# Antibody Fv substitutions against a predicted Bacillales transcriptional regulator

The surface this antibody Fv covers is mostly one helix of the target, a predicted transcriptional regulator from Bacillales, together with a neighbouring patch from near the end of the chain. It mixes exposed aliphatic side chains with charged and polar ones. All structures and binding outcomes described here are computed, and none has been measured.

Target sequence: MKILVKDLKQLNRLLVLNGYSKRSFGLVLDVSATTMSQICNGKRNPSPKVAKLICDELAVSFDDVFEVVTK

Starting design: VH: QVQLVQSGAEVKKPGASVKVSCKASGYTSTNYFMHWVRQAPGQGLEWMGEILLENDETNYNEKFNTRVTMTRDTSTSTVYMELSSLRSEDTAVYYCVLIRIIPRREPSFYWGQGTTVTVSS VL: DIQLTQSPSFLSASVGDRVTITCSASTSLKHLEWYQQKPGKAPKLLIYTISNLASGVPSRFSGSGSGTEFTLTISSLQPEDFATYYCHQSVIIPSTFGQGTKLEIK

Folding the sequences together gives this model.
């Protein structure tokens, strides 16, 4: 089971809409800039905790940004 | 303080293109989007797409993606929306909307006065 | 795409009435706007983030809701309130509007 970013363009747009860089967003969530960059470009799947933190800070629902894939 | 002034009404024939301008002044933030929203006579509001004023990145509603283009002239603070291959159902009032949404803060939504585009044979 | 469905589509009411308009979303939302539009005019923001009154909007307007169900309430209808009302979300693209609720004088 893993969490995928459903639409990378949507996630990156939400950061811009809310005035964040990948680095500044990582600082707010206590997530390294490297990890945040990897999530935003599809190189890393977020943990459930990080996915929730992203949704809470951007004020979006999980299904707006993420999907769960069983494997 | 923030002012959006749109270009004047247009009358076009089917198959033509229209380019509507929206000049924005009085804002100081860099993370604004310019949205375009249209309203056909007696109908509701329809989002056409957006352009990010920081870097000109665009997102279009899939309904219009092949026919709509949004551009910006930074020297005049003017955004353009061009709609090609016009049809009679494209007859509408076209609004530009300057938008900034920040979590846990009051958002900014400023609407232009609207531009009437009439497509008639 | 996030679908917004308003109810009712048409409402006839008298000055002084309390009116309620609902907006149902196809997914859970944490942001929703309400707009008022009069003929020939651009929409005017009434409510942002579900329940916050926009600057300069009379206190007889209020918004509420959570999850997928949201309401706009006018506590005592005034002559200037006869208009069309839209719910709207702009955080997730494509940005979407409800189909509108036309409020007319009885």
């Amino acid at each position: 089971m893993k969490i995928l970013v459903k639409d990378l363009k949507q996630l990156n747009r939400l950061l811009v809409l809310n005035g964040y860089s990948k680095r500044s967003f990582g600082l707010v969530l206590d997530v390294s800039a490297t990890t945040m960059s990897q999530i935003c470009n599809g190189k890393r799947n977020p943990s459930p905790k990080v996915a929730k933190l992203i949704c809470d800070e951007l004020a979006v629902s999980f299904d707006d940004v993420f999907e769960v894939v069983t494997k | 303080q923030v002012q959006l002034v749109q270009s004047g009404a247009e009358v076009k024939k089917p198959g033509a293109s229209v380019k509507v301008s929206c000049k924005a002044s009085g804002y100081t933030s860099t993370n604004y989007f310019m949205h375009w929203v249209r309203q056909a006579p007696g109908q509701g509001l329809e989002w056409m797409g957006e352009i990010l004023l920081e870097n000109d990145e665009t997102n279009y509603n899939e309904k219009f993606n092949t026919r709509v283009t949004m551009t910006r002239d930074t020297s005049t603070s003017t955004v353009y929306m061009e709609l090609s291959s016009l049809r009679s159902e494209d007859t509408a009032v076209y609004y530009c909307v300057l938008i900034r949404i920040i979590p846990r803060r009051e958002p900014s939504f400023y609407w232009g006065q609207g531009t009437t585009v009439t497509v008639s044979s | 795409d996030i679908q917004l469905t308003q109810s009712p589509s048409f409402l006839s009411a008298s000055v002084g009435d309390r009116v309620t308009i609902t907006c149902s979303a196809s997914t859970s939302l944490k942001h929703l706007e309400w707009y008022q539009q009069k003929p020939g005019k651009a929409p005017k923001l009434l409510i942002y983030t579900i329940s916050n009154l926009a600057s300069g909007v009379p206190s007889r307007f209020s918004g509420s809701g959570s999850g997928t169900e949201f309401t706009l309430t006018i506590s005592s209808l005034q002559p200037e309130d006869f208009a069309t009302y839209y719910c709207h979300q702009s955080v997730i693209i494509p940005s979407t509007f409800g189909q509108g609720t036309k409020l007319e004088i009885k």

Numbering runs sequentially along each chain and follows no antibody scheme. Binder residues are marked VH or VL.

In the starting model, target Arg13 forms a salt bridge with VH Glu50, lies against VH Phe33 and VL Ile93, and hydrogen bonds to the backbone of VL Ser90 and Val91. VH also covers target Lys9, Val16, Leu17 and Asn18, while VL reaches target Gln10, Leu14, Ala59, Ser61 and Asp64. Each trial is compared with the parent sequence, meaning the best design up to that point.

## Trial 1: lysine in place of VH Asn59, glutamate in place of VL Lys30

This pair of substitutions is predicted to be very harmful. In the parent, VH Asn59 hydrogen bonds to target Lys9 and VL Lys30 rests against target Ala59. The variant cannot be placed reliably, so its contacts are unknown. A lysine facing Lys9 could be repelled, as could a glutamate near target Asp56, but the trial does not separate the two.

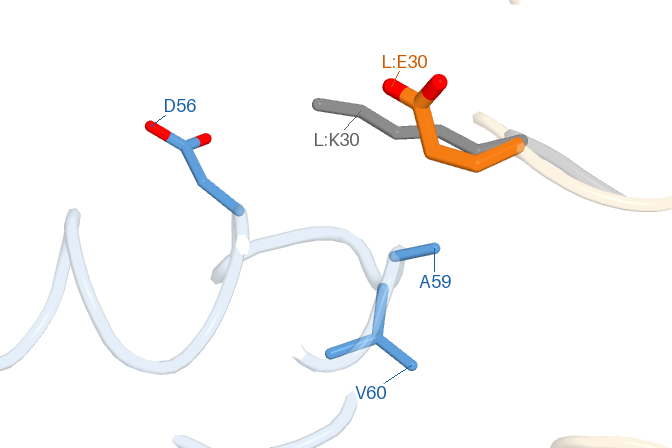
Glutamate in place of VL Lys30, overlaid on the parent pose near target Asp56, Ala59 and Val60, with the old side chain gray, the new one orange and the target blue. The close-ups each come from a single predicted structure, whose polar contacts are dashed; the text counts only contacts that most of the models share.

## Trial 2: proline in place of VL Ile93

Proline here is far inferior by the score. The isoleucine lies against target Arg13 and its backbone hydrogen bonds to target Gln10, whereas the variant has no dependable binding geometry. Proline lacks an amide hydrogen and restricts the backbone, so it may break that bond or distort CDR-L3.

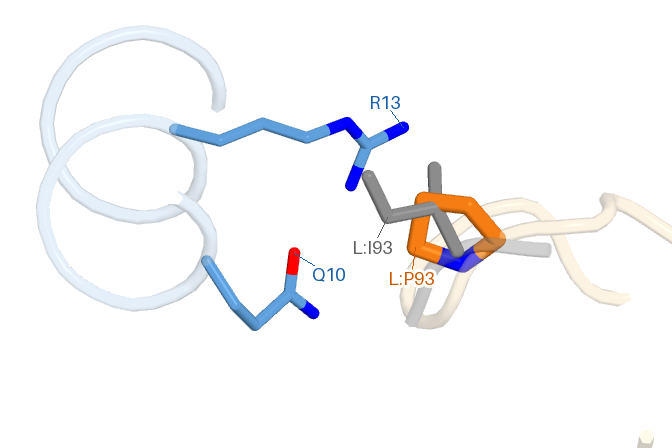
Proline in place of VL Ile93, with target Gln10 and Arg13.

## Trial 3: lysine in place of VH Arg104, asparagine in place of VL Ile92

The combination is predicted to be harmful. VH Lys104 forms a salt bridge with target Glu57, where the arginine had no stable partner, and VH gains packing on target Lys9, Asn18 and Tyr20. VL Asn92 hydrogen bonds to target Asp64 but gives up the isoleucine's packing on Gln10, Leu14 and Asp64. Backbone bonds from VL Ser28 to target Ser61 and from VL Ile93 to target Gln10 also disappear. The gains apparently do not make up for these VL losses.

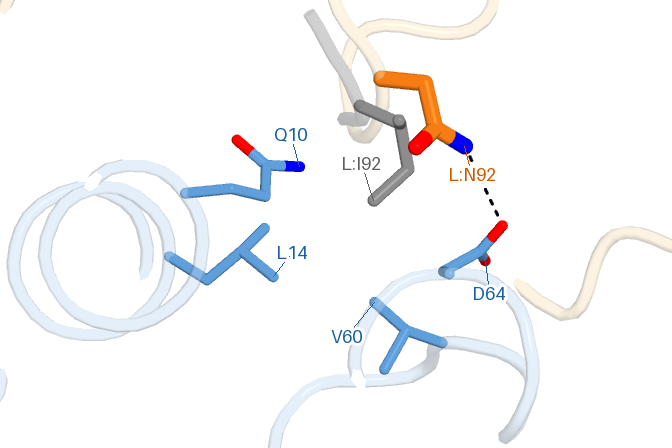
Asparagine in place of VL Ile92, with target Gln10, Leu14, Val60 and Asp64.

## Trial 4: asparagine in place of VH Arg104

This substitution is predicted to be harmless, with no real gain, and the parent sequence stays. Neither side chain holds a lasting contact with the target, which suggests that the positive charge at this CDR-H3 position contributes little.

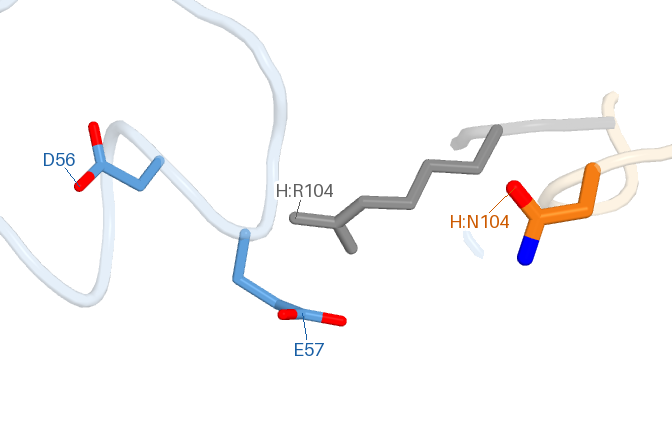
Asparagine in place of VH Arg104, with target Asp56 and Glu57.

## Trial 5: alanine in place of VL Ser28, valine in place of VL Leu29

The variant is level with the parent by the score and is not adopted. VL residue 28 bonds to target Ser61 through its backbone, which alanine does just as serine did. At VL position 29, neither leucine nor valine engages the target consistently.

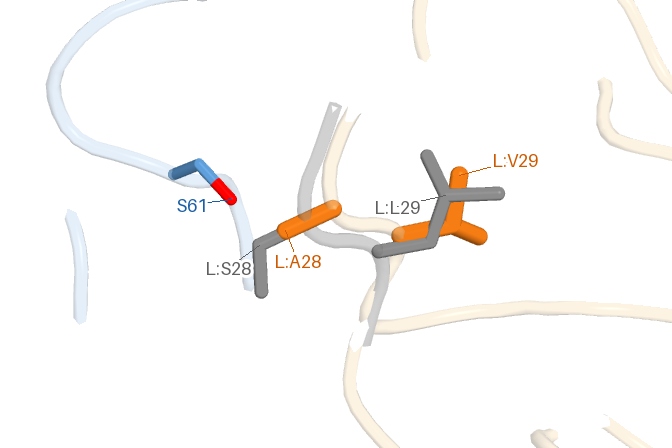
Alanine in place of VL Ser28 and valine in place of VL Leu29, with target Ser61.

## Trial 6: glycine in place of VL Val91, threonine in place of VL Ile93

Together these are predicted to be strongly harmful. The backbone bonds to target Arg13 and Gln10 survive, and VL Thr93 still lies against Arg13 while adding a side-chain hydrogen bond to Gln10. VH Glu57 also gains packing on target Lys9. These contacts do not explain the decline. Glycine may loosen the loop and threonine offers less nonpolar surface, but neither is tested alone.

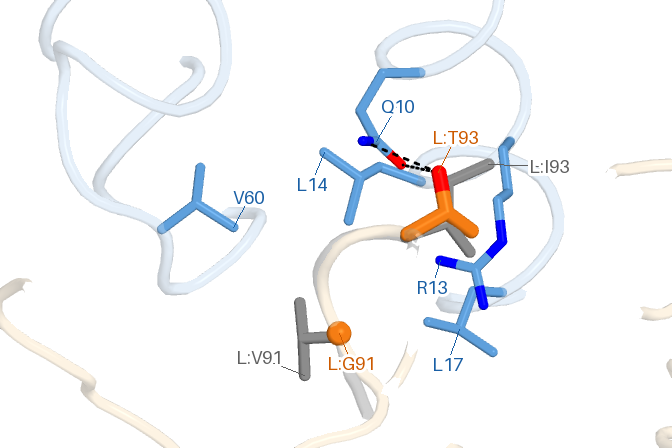
Glycine in place of VL Val91 and threonine in place of VL Ile93, with target Gln10, Arg13, Leu14, Leu17 and Val60.

## Trial 7: lysine in place of VH Arg104

On its own, this substitution is predicted to be harmless but no improvement. Like the arginine, the lysine finds no regular partner, and the salt bridge to target Glu57 from trial 3 does not recur. This points to VL Asn92 as the likelier cause of that trial's loss.

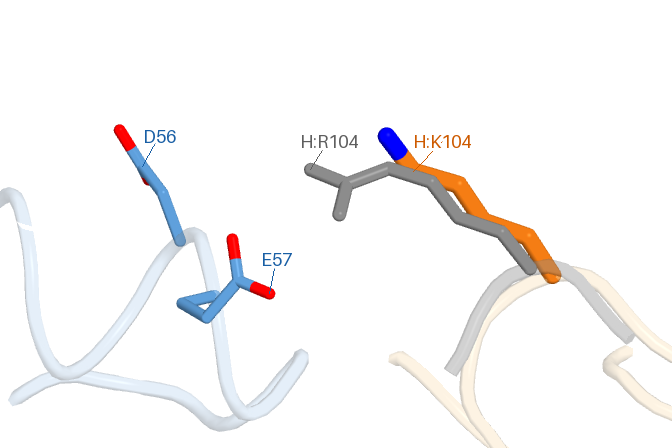
Lysine in place of VH Arg104, with target Asp56 and Glu57.

## Trial 8: leucine in place of VH Asn31

The leucine variant is inferior by the score. Both residues only graze target Val16 and Gly19, so the added hydrophobic surface finds little to bury against. Elsewhere, packing on target Gln10 passes from VL Ile92 to VL Ile93. These small shifts offer no clear cause for the loss.

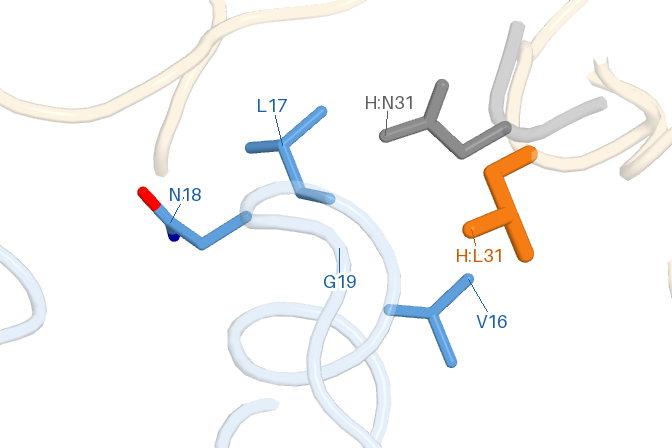
Leucine in place of VH Asn31, with target Val16, Leu17, Asn18 and Gly19.

## Trial 9: phenylalanine in place of VL Ile92

The prediction is that this substitution is harmful. The ring keeps contact with target Gln10 and Asp64 but meets Val60 instead of Leu14, and the backbone bond from VL Ser28 to target Ser61 is lost. Hydrophobicity alone seems insufficient here, and isoleucine's shape probably suits the space beside Leu14 better.

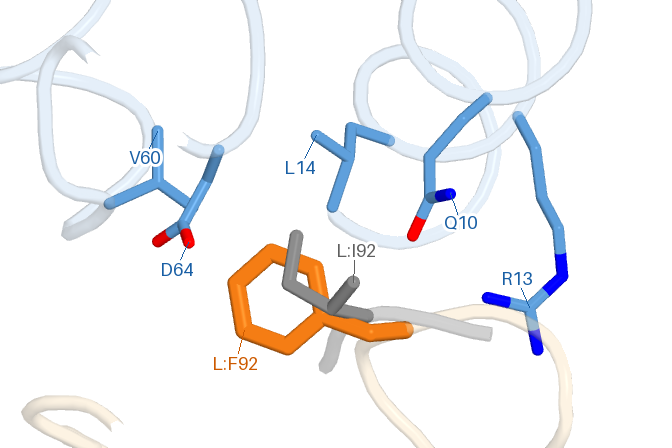
Phenylalanine in place of VL Ile92, with target Gln10, Arg13, Leu14, Val60 and Asp64.

## Trial 10: aspartate in place of VH Asn31, leucine in place of VH Phe33

By the score, this pair is much inferior to the parent. VH Asn31 is peripheral, but VH Phe33 spans target Arg13, Val16 and Leu17, and the variant yields no trustworthy pose. Leucine may be unable to cover what the flat ring does, although the aspartate could share the blame.

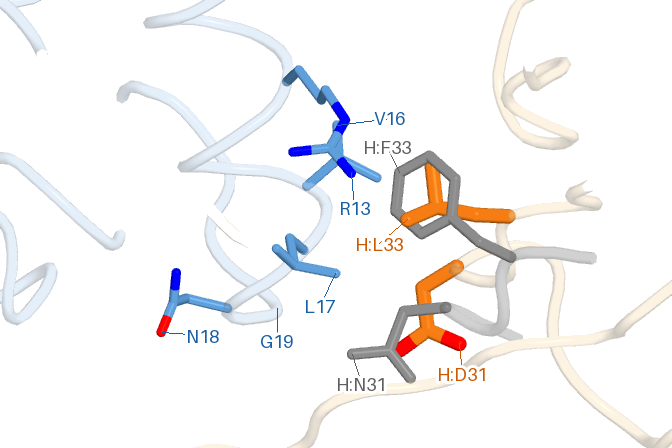
Aspartate in place of VH Asn31 and leucine in place of VH Phe33, with target Arg13, Val16, Leu17, Asn18 and Gly19.

## Trial 11: glutamate in place of VL Val91

Glutamate is predicted to be severely harmful. The valine's backbone hydrogen bonds to target Arg13, and after the substitution the model no longer settles on a binding position. Although Arg13 is positive, the site also borders target Leu14, Leu17, Val60 and Asp64, plausibly a poor setting for a carboxylate.

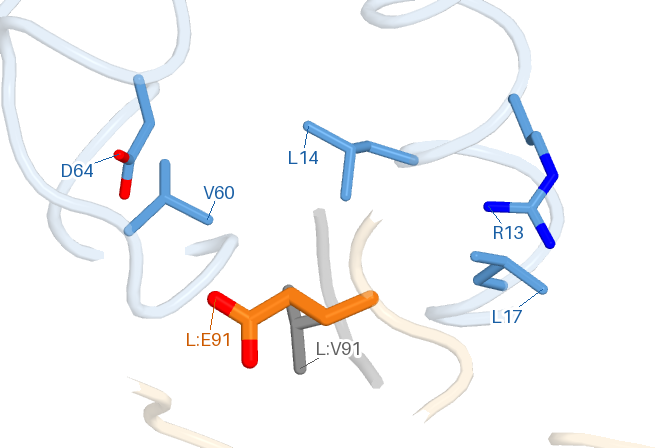
Glutamate in place of VL Val91, with target Arg13, Leu14, Leu17, Val60 and Asp64.

## Trial 12: serine in place of VH Asn31

Serine leaves the design inferior by the score. It still brushes target Val16 but no longer reaches Gly19. Since the larger leucine also does worse, asparagine may suit the local shape of CDR-H1, though such faint contacts cannot establish why.

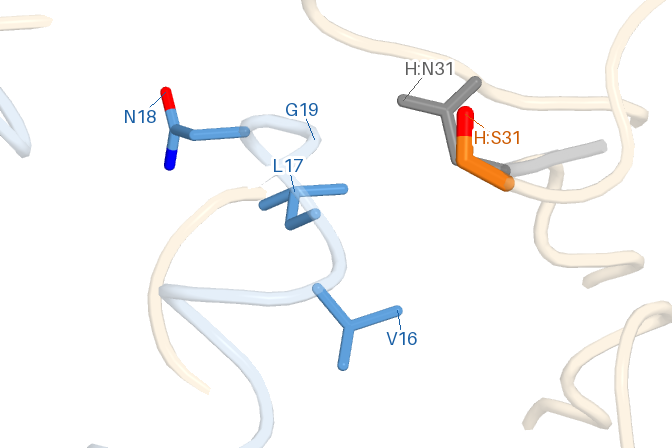
Serine in place of VH Asn31, with target Val16, Leu17, Asn18 and Gly19.

## Trial 13: lysine in place of VL Leu29

This substitution is predicted to be helpful, and the variant becomes the parent sequence. Where leucine had no lasting contact, lysine forms a salt bridge with target Asp64. VL Thr27 gains a hydrogen bond to the same aspartate, while the VL Ser28 backbone bond to target Ser61 is lost. Valine made no contact here either, so the benefit probably comes from a long, positive side chain reaching the carboxylate.

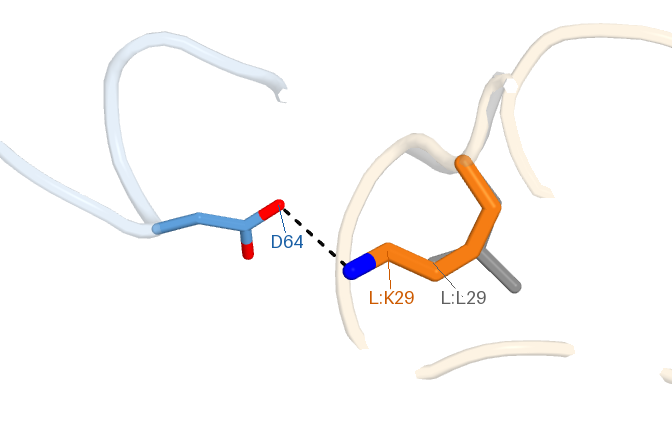
Lysine in place of VL Leu29, with target Asp64.

## Trial 14: tyrosine in place of VL Ser90, lysine in place of VL Ile92

Against the new parent, the pair is far inferior by the score. VL Tyr90 keeps the backbone bond to target Arg13 and adds packing on Leu17. VL Lys92, however, loses the isoleucine's packing and brings a positive charge close to target Lys6. CDR-L1 shifts too: VL Thr27 releases target Asp64, VL Ser28 regains target Ser61, and VL Lys30 moves from target Ala59 to Val60, which VL Val91 now also touches. Lost packing and repulsion are plausible causes, but the tyrosine's share is unknown.

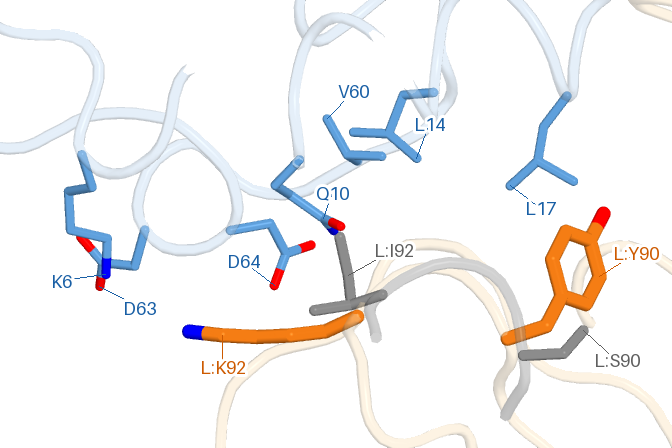
Tyrosine in place of VL Ser90 and lysine in place of VL Ile92, with target Lys6, Gln10, Leu14, Leu17, Val60, Asp63 and Asp64.

## Trial 15: leucine in place of VL Val91, valine in place of VL Ile92

These conservative substitutions are predicted to be very harmful. VL Leu91 retains the backbone bond to target Arg13, but the shorter VL Val92 touches only Asp64, leaving Gln10 and Leu14. The bond from VL Thr27 to target Asp64 goes as well. Every replacement tried for VL Ile92 loses the Leu14 contact, which suggests it matters, though the leucine may also contribute here.

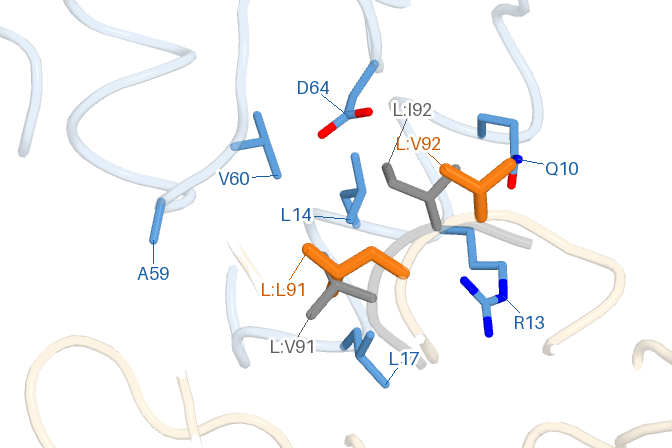
Leucine in place of VL Val91 and valine in place of VL Ile92, with target Gln10, Arg13, Leu14, Leu17, Ala59, Val60 and Asp64.

## Trial 16: isoleucine in place of VL Thr27, valine in place of VL Ile93

The resulting design is greatly inferior by the score. VL Ile27 has no hydroxyl to bond with target Asp64 and lies against Asp63 instead. VL Val93 preserves the contacts with target Gln10 and Arg13, yet its neighbour VL Ile92 loses Gln10 and Leu14. CDR-L1 picks up contacts with target Ser61, Asp64 and Val60, evidently without compensating. Either substitution could have unseated the loops.

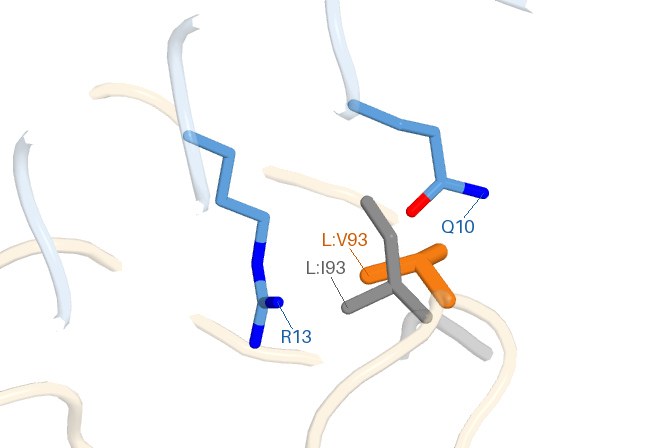
Valine in place of VL Ile93, with target Gln10 and Arg13.

## Trial 17: aspartate in place of VL Ser28, phenylalanine in place of VL Ile93

The pair is predicted to be helpful, and both substitutions are carried forward. VL Asp28, like the serine in this parent, only skims target Ser61 and Asp64. VL Phe93 keeps the backbone bond to target Gln10 and the packing on Arg13, and extends its packing to Lys9 and Gln10. A ring lying across the aliphatic stems of these polar residues is the likelier source of the gain, although it is never tested without the aspartate.

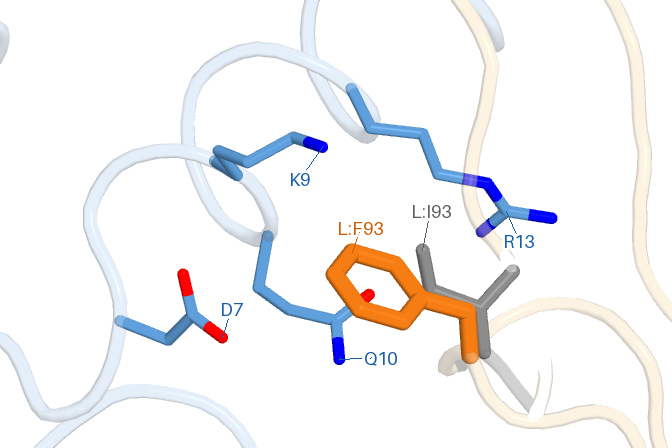
Phenylalanine in place of VL Ile93, with target Asp7, Lys9, Gln10 and Arg13.

## The resulting design

The best design comes from trial 17 and has aspartate in place of VL Ser28, lysine in place of VL Leu29 and phenylalanine in place of VL Ile93, with VH unchanged. It is far superior to the start by the score, and its interface is predicted with confidence.

Final design: VH: QVQLVQSGAEVKKPGASVKVSCKASGYTSTNYFMHWVRQAPGQGLEWMGEILLENDETNYNEKFNTRVTMTRDTSTSTVYMELSSLRSEDTAVYYCVLIRIIPRREPSFYWGQGTTVTVSS VL: DIQLTQSPSFLSASVGDRVTITCSASTDKKHLEWYQQKPGKAPKLLIYTISNLASGVPSRFSGSGSGTEFTLTISSLQPEDFATYYCHQSVIFPSTFGQGTKLEIK

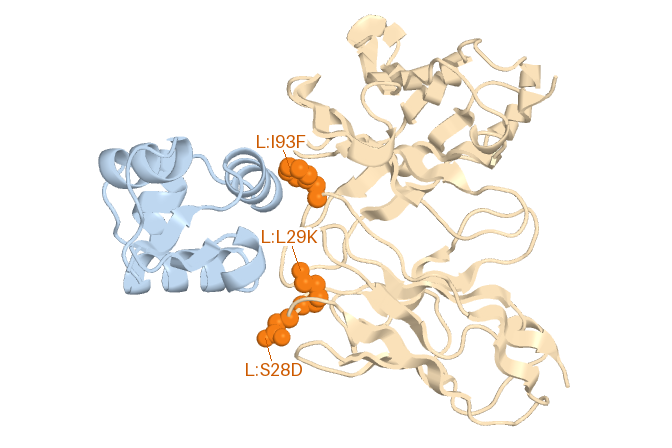
The whole final complex, with the target pale blue, the binder pale orange and the side chains that differ from the start as orange spheres.

## What this target wants from a binder

The predictions favor a binder built around target Arg13, with an acidic partner at VH Glu50, a ring at VH Phe33 that also covers Val16 and Leu17, and backbone hydrogen bonds from VL Ser90 and Val91. They favor isoleucine at VL 92 to reach target Leu14 and, on the evidence of a paired substitution, phenylalanine at VL 93 across target Lys9, Gln10 and Arg13. Target Asp64 is best met by a positive side chain at VL 29, supported by the hydrogen bond from VL Thr27.

At the edges, the predictions favor keeping VH Asn31 and, less certainly, VH Asn59 and VL Lys30, while VH 104 tolerates arginine, lysine or asparagine. They argue against proline at VL 93, glutamate at VL 91, and any residue at VL 92 that gives up Leu14. Positive charge facing target Lys6 or Lys9 also looks risky, and a new hydrogen bond or salt bridge is unlikely to help if it costs the close fit of CDR-L3.